Q: The target is a succinate dehydrogenase sequence from Paracoccaceae, possibly just one domain: MLRVGIMIGFVALAGCGGGAVQQSAEDVARAAAKTVVNTAVQSQFPALNASMVTDCIIDNASLDEVLLISKDAVTASPTAQTIAMVSDIANRPGTIQCFADKGTALLAK

The starting binder is this nanobody: QVQLVESGGALVQPGGSLRLSCAASGFTSSKYVARWYRQAPGKEREWVAGMNSILGIISYEDSVKGRFTISRDDARNTVYLQMNSLKPEDTAVYYCNVILLREYWGQGTQVTVSS

In silico complex, binder last:
């Protein structure tokens, strides 16, 4: 029996209901991008809490950047292009502030 | 909630074919990332194939290119891995992985390729 009510094949009408469907597609892309960034953070900064670092990075990425990062989610490893993009986002003032706000929690694994 | 159940693993001779299925329940969506991994005894789990339906991207690990095909049937909410020209080196437990709002894993299905 198929569960009702959560039909992900939602009707997408540009300019009307598109926000809800766009946001759902955005949420999936963001989740995919997080798996990629977690991998990059774990490999480059193994002493840090990868999920907290990732959250700061993704929260400060544009939608276009999230979509580009999510391309690498089809594989197990981020490309060099994605690693460079993640590094760029990590150096943004908002991301640095996010790191500062978390303080020593970033060191807890 | 969301559950992934793999099936189709079997014992097969070299050169044979199998199709693995990953049946998803608890959601119906055309937007997700699906991946297949495998783990041979005594080895690290390795990525085999992936599909990002948001961007329309499919990719394969080099050793399976041309032999394996990832696909999906959204009406059945199922992801497939068609495996042709199987080799003893393909012997492993195969795991389905889906990223929707978070990452989900199946329990695995055993593929054994031997004479």
């Amino acid at each position: 029996m198929l569960r009702v009510g959560i039909m992900i094949g939602f009707v997408a009408l540009a300019g009307c209901g598109g926000g809800a469907v766009q946001q759902s597609a955005e949420d999936v892309a963001r989740a995919a991008a997080k798996t990629v960034v977690n991998t990059a953070v774990q490999s480059q900064f193994p002493a840090l809490n990868a999920s907290m670092v990732t959250d700061c990075i993704i929260d400060n990425a544009s939608l276009d950047e999230v979509l580009l990062i999510s391309k690498d989610a089809v594989t197990a490893s981020p490309t060099a292009q994605t690693i460079a993009m993640v590094s760029d986002i990590a150096n943004r003032p908002g991301t640095i502030q996010c790191f500062a706000d978390k303080g020593t929690a970033l060191l807890a694994k | 909630q969301v559950q992934l159940v793999e099936s189709g693993g079997a014992l097969v001779q070299p050169g044979g074919s199998l199709r693995l299925s990953c049946a998803a329940s608890g959601f119906t969506s055309s937007k997700y990332v699906a991946r297949w991994y495998r783990q041979a005894p005594g080895k690290e789990r390795e990525w085999v194939a992936g599909m990002n339906s948001i961007l329309g991207i499919i990719s394969y690990e080099d050793s399976v290119k041309g032999r394996f095909t990832i696909s999906r049937d959204d009406a059945r909410n199922t992801v497939y891995l068609q495996m042709n020209s199987l080799k003893p080196e393909d012997t492993a437990v195969y795991y389905c992985n889906v990223i929707l709002l978070r990452e989900y894993w199946g329990q695995g299905t055993q593929v054994t390729v031997s004479s």

How does it sit on the target?

A: All the structures and outcomes here come from computation, not experiment. Numbering is sequential along each chain, not an antibody scheme.

The binder's CDR3 residues I99 and L101, with I54 from CDR2, cover a helical stretch of the target from D27 to T35. Nearby, CDR2 residues L55 and I57 cover target L67, K71 and V74, while CDR1 residue V33 meets target A73. Binder N52, R35 and framework W47 hydrogen-bond to the target's backbone between S70 and T75.

Q: What does L100M do in CDR3?

A: Predicted binding is about the same. Leucine and methionine are both nonpolar, and each only grazes target D27, V28 and A31. The starting design remains the current lead.

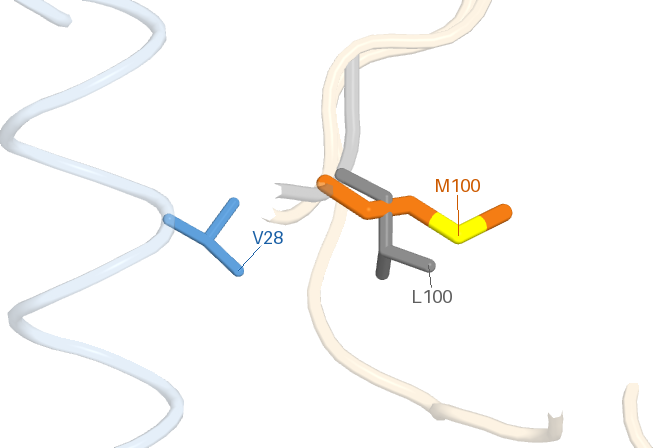
L100M beside target V28, with the old side chain gray, the new one orange and the target's residues blue. Throughout, dashed lines are the polar contacts of just the one model drawn; some don't hold up in repeat predictions, and the text doesn't count them.

Q: What about T28S with K31Y, in CDR1?

A: This variant performs about equally in silico and is not kept. Binder T28 has no lasting contact, while S28 brushes target A20 and V21. Binder K31 skims target V28, while the tyrosine rests against A25 and V28. The added packing brings no evident net benefit.

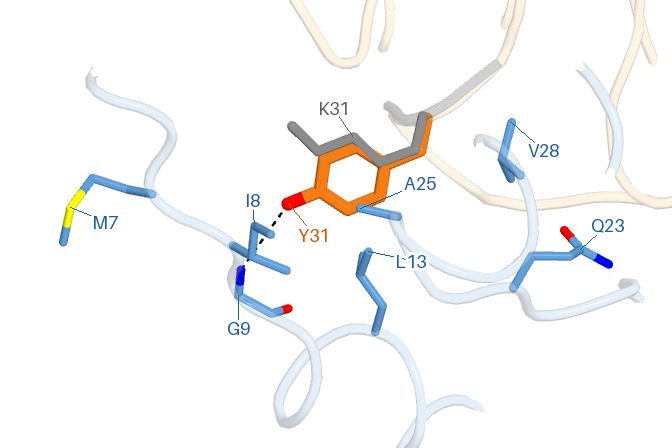
K31Y, with the old binder laid onto the new pose, near target residues including Q23, A25 and V28.

Q: And N52S with L55G, in CDR2?

A: The pair gives a better predicted binder and becomes the current lead. Binder N52's hydrogen bond to the target's S70 backbone gives way to a faint serine contact with V74, and glycine loses the leucine's packing against target L67 and K71. Elsewhere, binder G26 gains a backbone hydrogen bond with target V21, binder F27 packs against that valine, and binder T28 bonds to target Q22. Smaller side chains may let the binder settle differently, but neither edit can be credited alone.

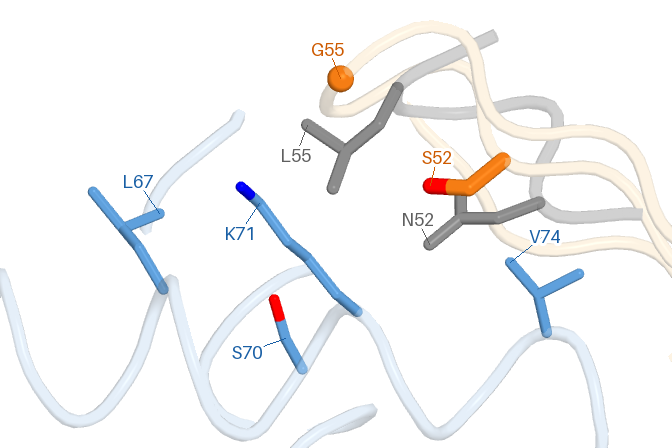
N52S and L55G with target L67, S70, K71 and V74.

Q: How does G50N fare in CDR2?

A: It underperforms badly in silico. Binder G50 lies just within reach of target V74, and with asparagine there is no reliable placement of the binder. There may be too little room for a side chain.

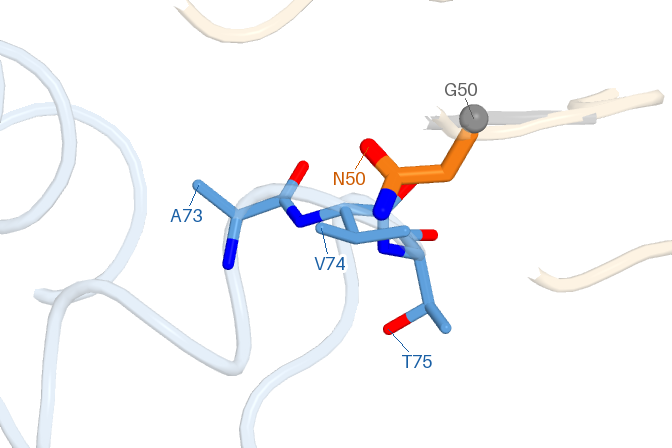
G50N laid onto the earlier pose, beside target A73, V74 and T75.

Q: What happens with G26Y in CDR1?

A: The prediction hardly changes, so the current lead stands. The tyrosine makes no lasting contact, and the glycine's backbone bond to target V21 disappears. Binder T28 and L100 lose target Q22 and Q23, while binder K31 gains target V28. This suggests that those loop contacts are replaceable.

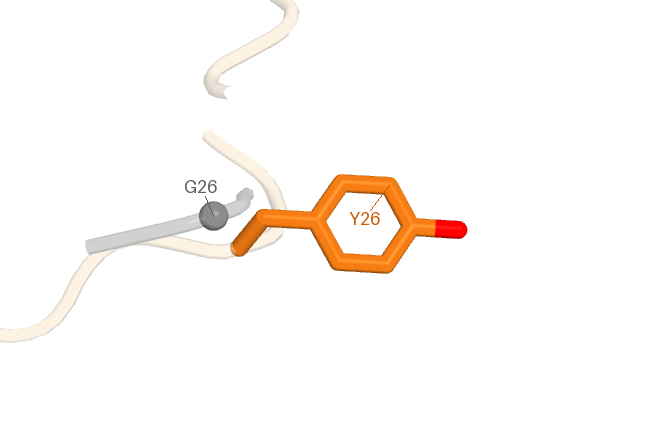
G26Y, with the old binder laid onto the new pose and no target residue close enough to draw.

Q: And R102P in CDR3?

A: That is a far poorer predicted binder. The arginine only grazes target A31, yet the proline variant has no dependable bound arrangement. Proline restricts the backbone and lacks an amide hydrogen, so it may distort CDR3.

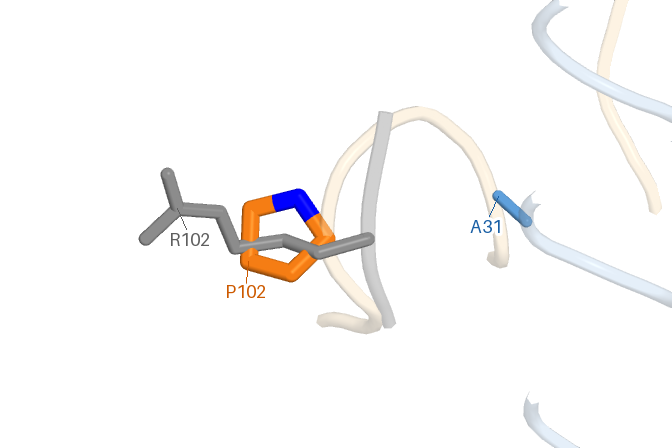
R102P beside target A31.

Q: What about R35H in CDR1 with S52Q in CDR2?

A: Together they underperform by a wide margin in silico. In the current lead, binder R35 bonds to the backbone of target A73 and lies against V74 and A76, while binder S52 brushes V74. The variant cannot be placed with confidence. Histidine may lack the reach for that bond, or glutamine may crowd the site.

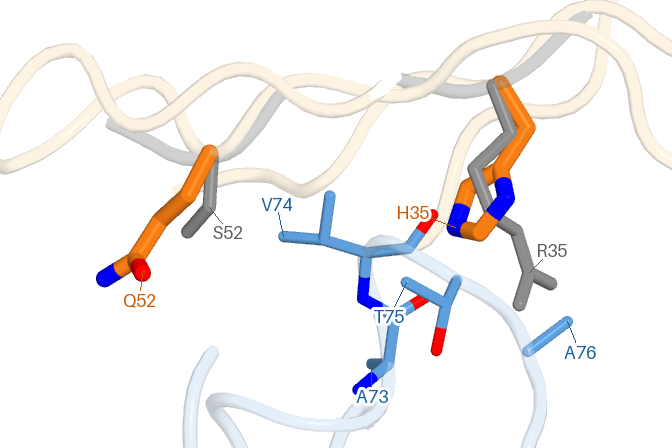
R35H and S52Q laid onto the earlier pose, with target A73, V74, T75 and A76.

Q: How do G50M and I57M do in CDR2?

A: They make a much poorer predicted binder. Binder I57 normally rests on target K71 and V74, with binder G50 close to that valine, but the variant finds no convincing fit. Crowding at position 50 would agree with G50N, though I57M may contribute.

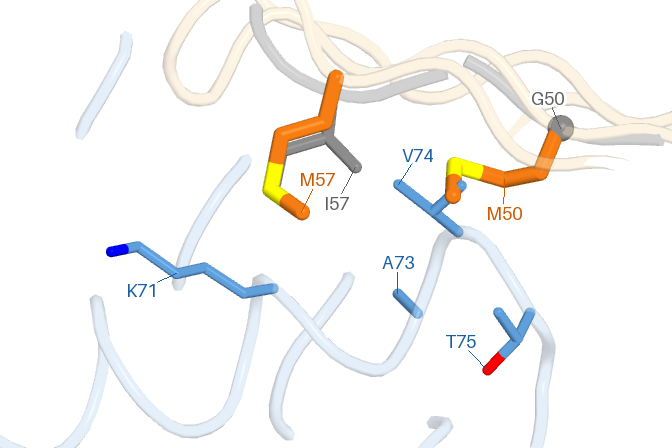
G50M and I57M laid onto the earlier pose, with target K71, A73, V74 and T75.

Q: What of K31R in CDR1 with I54L in CDR2?

A: This variant underperforms in silico. Arginine keeps the lysine's contact with target A25 and adds S24, but leucine loses the isoleucine's hold on target V28 and A29. Binder W47 gains target A76, while CDR1 lets go of target V21 and Q22. Isoleucine's branching may suit the helix better, although the edits are not separated.

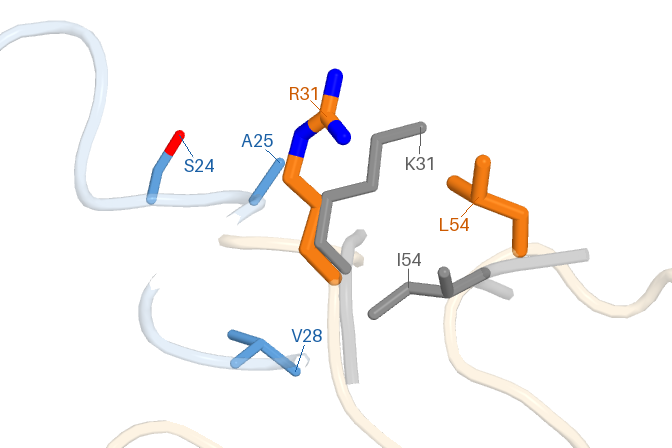
K31R and I54L near target S24, A25 and V28, with the old binder laid onto the new pose.

Q: And I99Y with L101F, in CDR3?

A: The result is a far poorer predicted binder. Binder I99 sits against target A31, A32 and T35, and binder L101 against target V21 and Q23. With both aromatic, no trustworthy complex emerges, perhaps because one or both rings are too bulky.

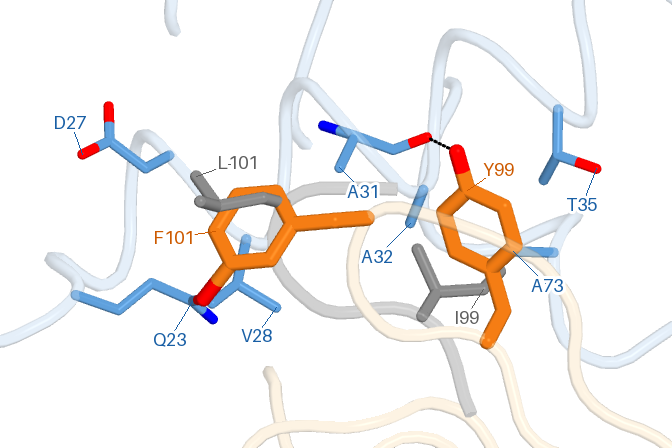
I99Y and L101F with target residues including Q23, A31, A32 and T35.

Q: What does S53T do in CDR2?

A: It outperforms the current lead in silico and takes its place. Neither serine nor threonine holds a contact with the target. Binder W47 gains target A76, while binder G26, F27 and T28 lose their contacts with target V21 and Q22. The extra methyl group might influence the loop's shape, but the contacts do not explain the gain.

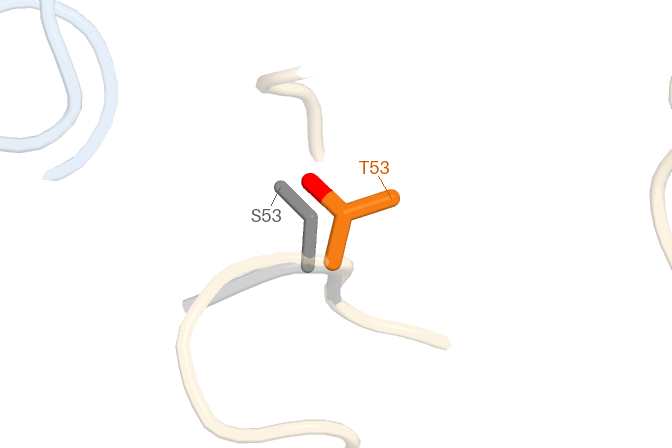
S53T, with no target residue close enough to draw.

Q: What about K31N in CDR1 with I99R in CDR3?

A: The pair yields a poorer predicted binder and is dropped. Asparagine keeps target A25, adds S24 and V28, and bonds to the Q23 backbone; binder V33 also gains target V74. Arginine keeps target A32 but trades the isoleucine's packing against A31 and T35 for a hydrogen bond to T35. Putting a charge on this largely nonpolar patch may cost more than the new bonds return.

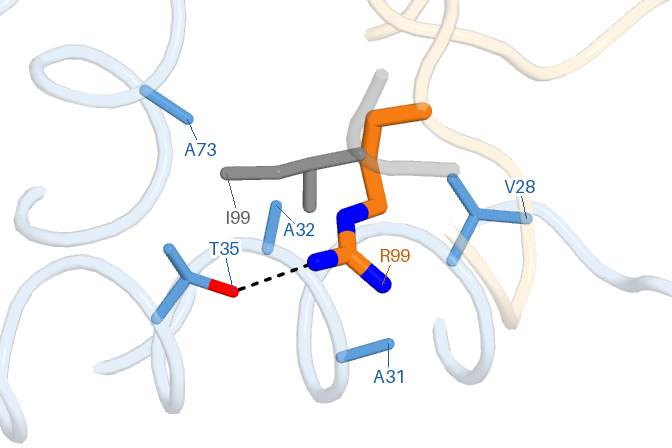
I99R with target V28, A31, A32, T35 and A73.

Q: How do G55L and I57Y fare in CDR2?

A: This variant is a better predicted binder and becomes the current lead. The restored leucine reaches target K71, where glycine has no contact, and tyrosine covers target K71 and V74 as isoleucine does. Target V74 gains binder S59, but loses its packing with binder R35 and its backbone bond to binder W47. The larger side chains may better cover the valine and the lysine's hydrocarbon stem, though their separate shares are unknown.

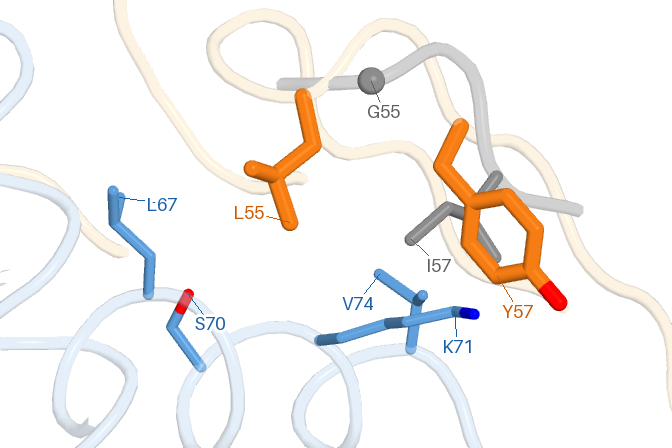
G55L and I57Y with target L67, S70, K71 and V74.

Q: And Y57Q in CDR2 with I99M in CDR3?

A: In silico, it underperforms heavily. Glutamine keeps target V74 but loses K71, while methionine meets the same target residues as isoleucine: A31, A32 and T35. Binder K31 and S59 lose target S24 and V74, although binder V33 gains target A73 and binder W47 regains its bond. Losing the ring is a plausible cause, but methionine's flexibility could also matter.

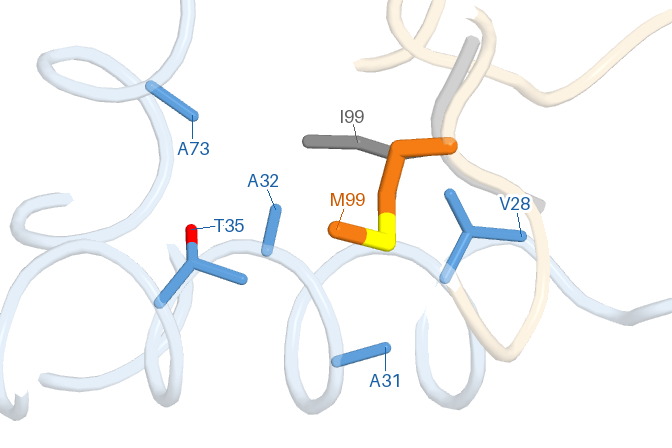
I99M with target V28, A31, A32, T35 and A73.

Q: What happens with R35G in CDR1 and G50T in CDR2?

A: They give a much poorer predicted binder, with no reliable placement. Glycine removes the side chain that bonds to the backbone of target A73, and threonine adds bulk where binder G50 skims target V74. Either could be responsible.

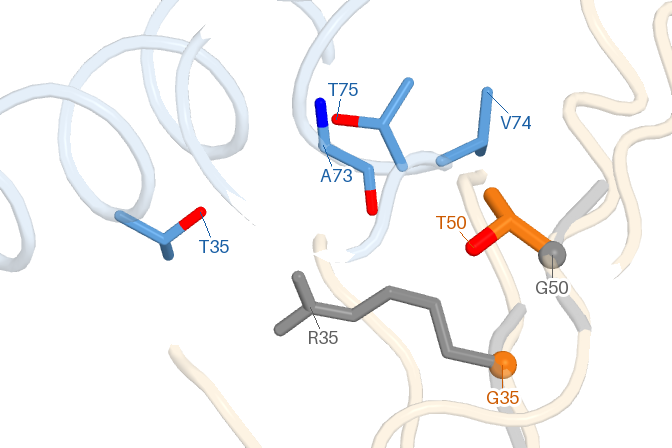
R35G and G50T laid onto the earlier pose, with target T35, A73, V74 and T75.

Q: What about G50D with I54V, in CDR2?

A: This variant also underperforms greatly in silico, and its position on the target is uncertain. Aspartate puts bulk and charge where glycine sits near target V74. Valine shortens a side chain that covers target A25, V28 and A29. The other position 50 variants make aspartate the likelier cause, without clearing valine.

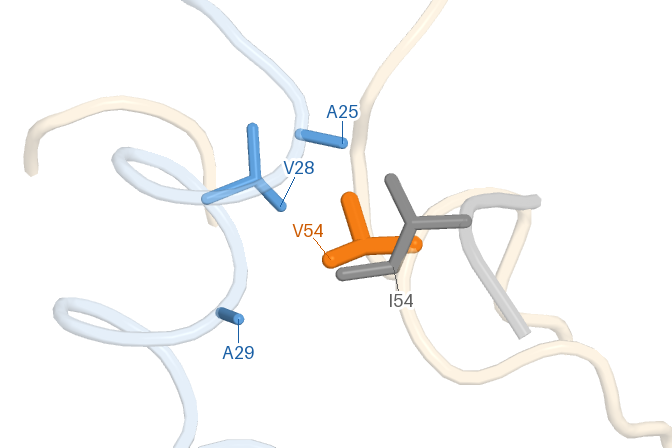
I54V laid onto the earlier pose, with target A25, V28 and A29.

Q: Which design comes out best overall?

A: The one carrying N52S, S53T and I57Y, with position 55 back to leucine: QVQLVESGGALVQPGGSLRLSCAASGFTSSKYVARWYRQAPGKEREWVAGMSTILGYISYEDSVKGRFTISRDDARNTVYLQMNSLKPEDTAVYYCNVILLREYWGQGTQVTVSS

It is a far better predicted binder than the start, though confidence in its modelled interface is only moderate.

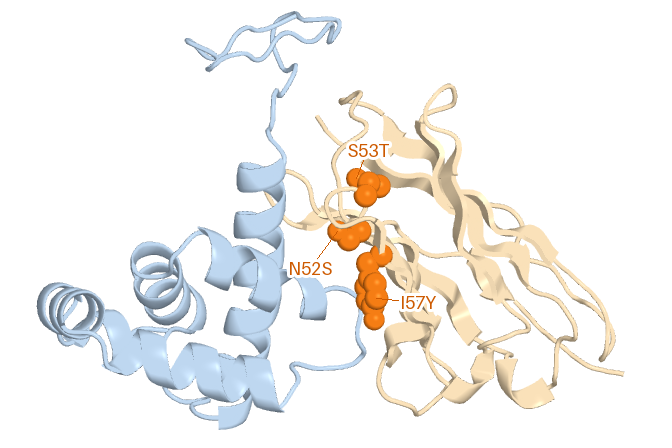
The final complex, with the target pale blue, the binder pale orange and side chains that differ from the start as orange spheres.

Q: So what does this target want from a binder?

A: The predictions favor nonpolar cover over two patches. On the target's A25 to T35 helix, they favor branched aliphatic side chains at binder I54 and I99, with binder L101 alongside. Around target K71 to A76, they favor binder L55 and aromatic Y57 together, supported by W47 and S59, with the long arginine at 35 bonding to the target's A73 backbone. Binder S29 and K31 add hydrogen bonds to target Q23. Within CDR2, threonine is preferred to serine at 53, and the small S52 accompanies the gains without being tested alone.

They also favor keeping glycine at binder position 50, since every variant with a side chain there does far worse, and avoiding proline at 102. On the less direct evidence of paired edits, they disfavor replacing R35 or I54, putting glutamine at 57, making 99 and 101 aromatic, or giving 99 a charged or more flexible side chain.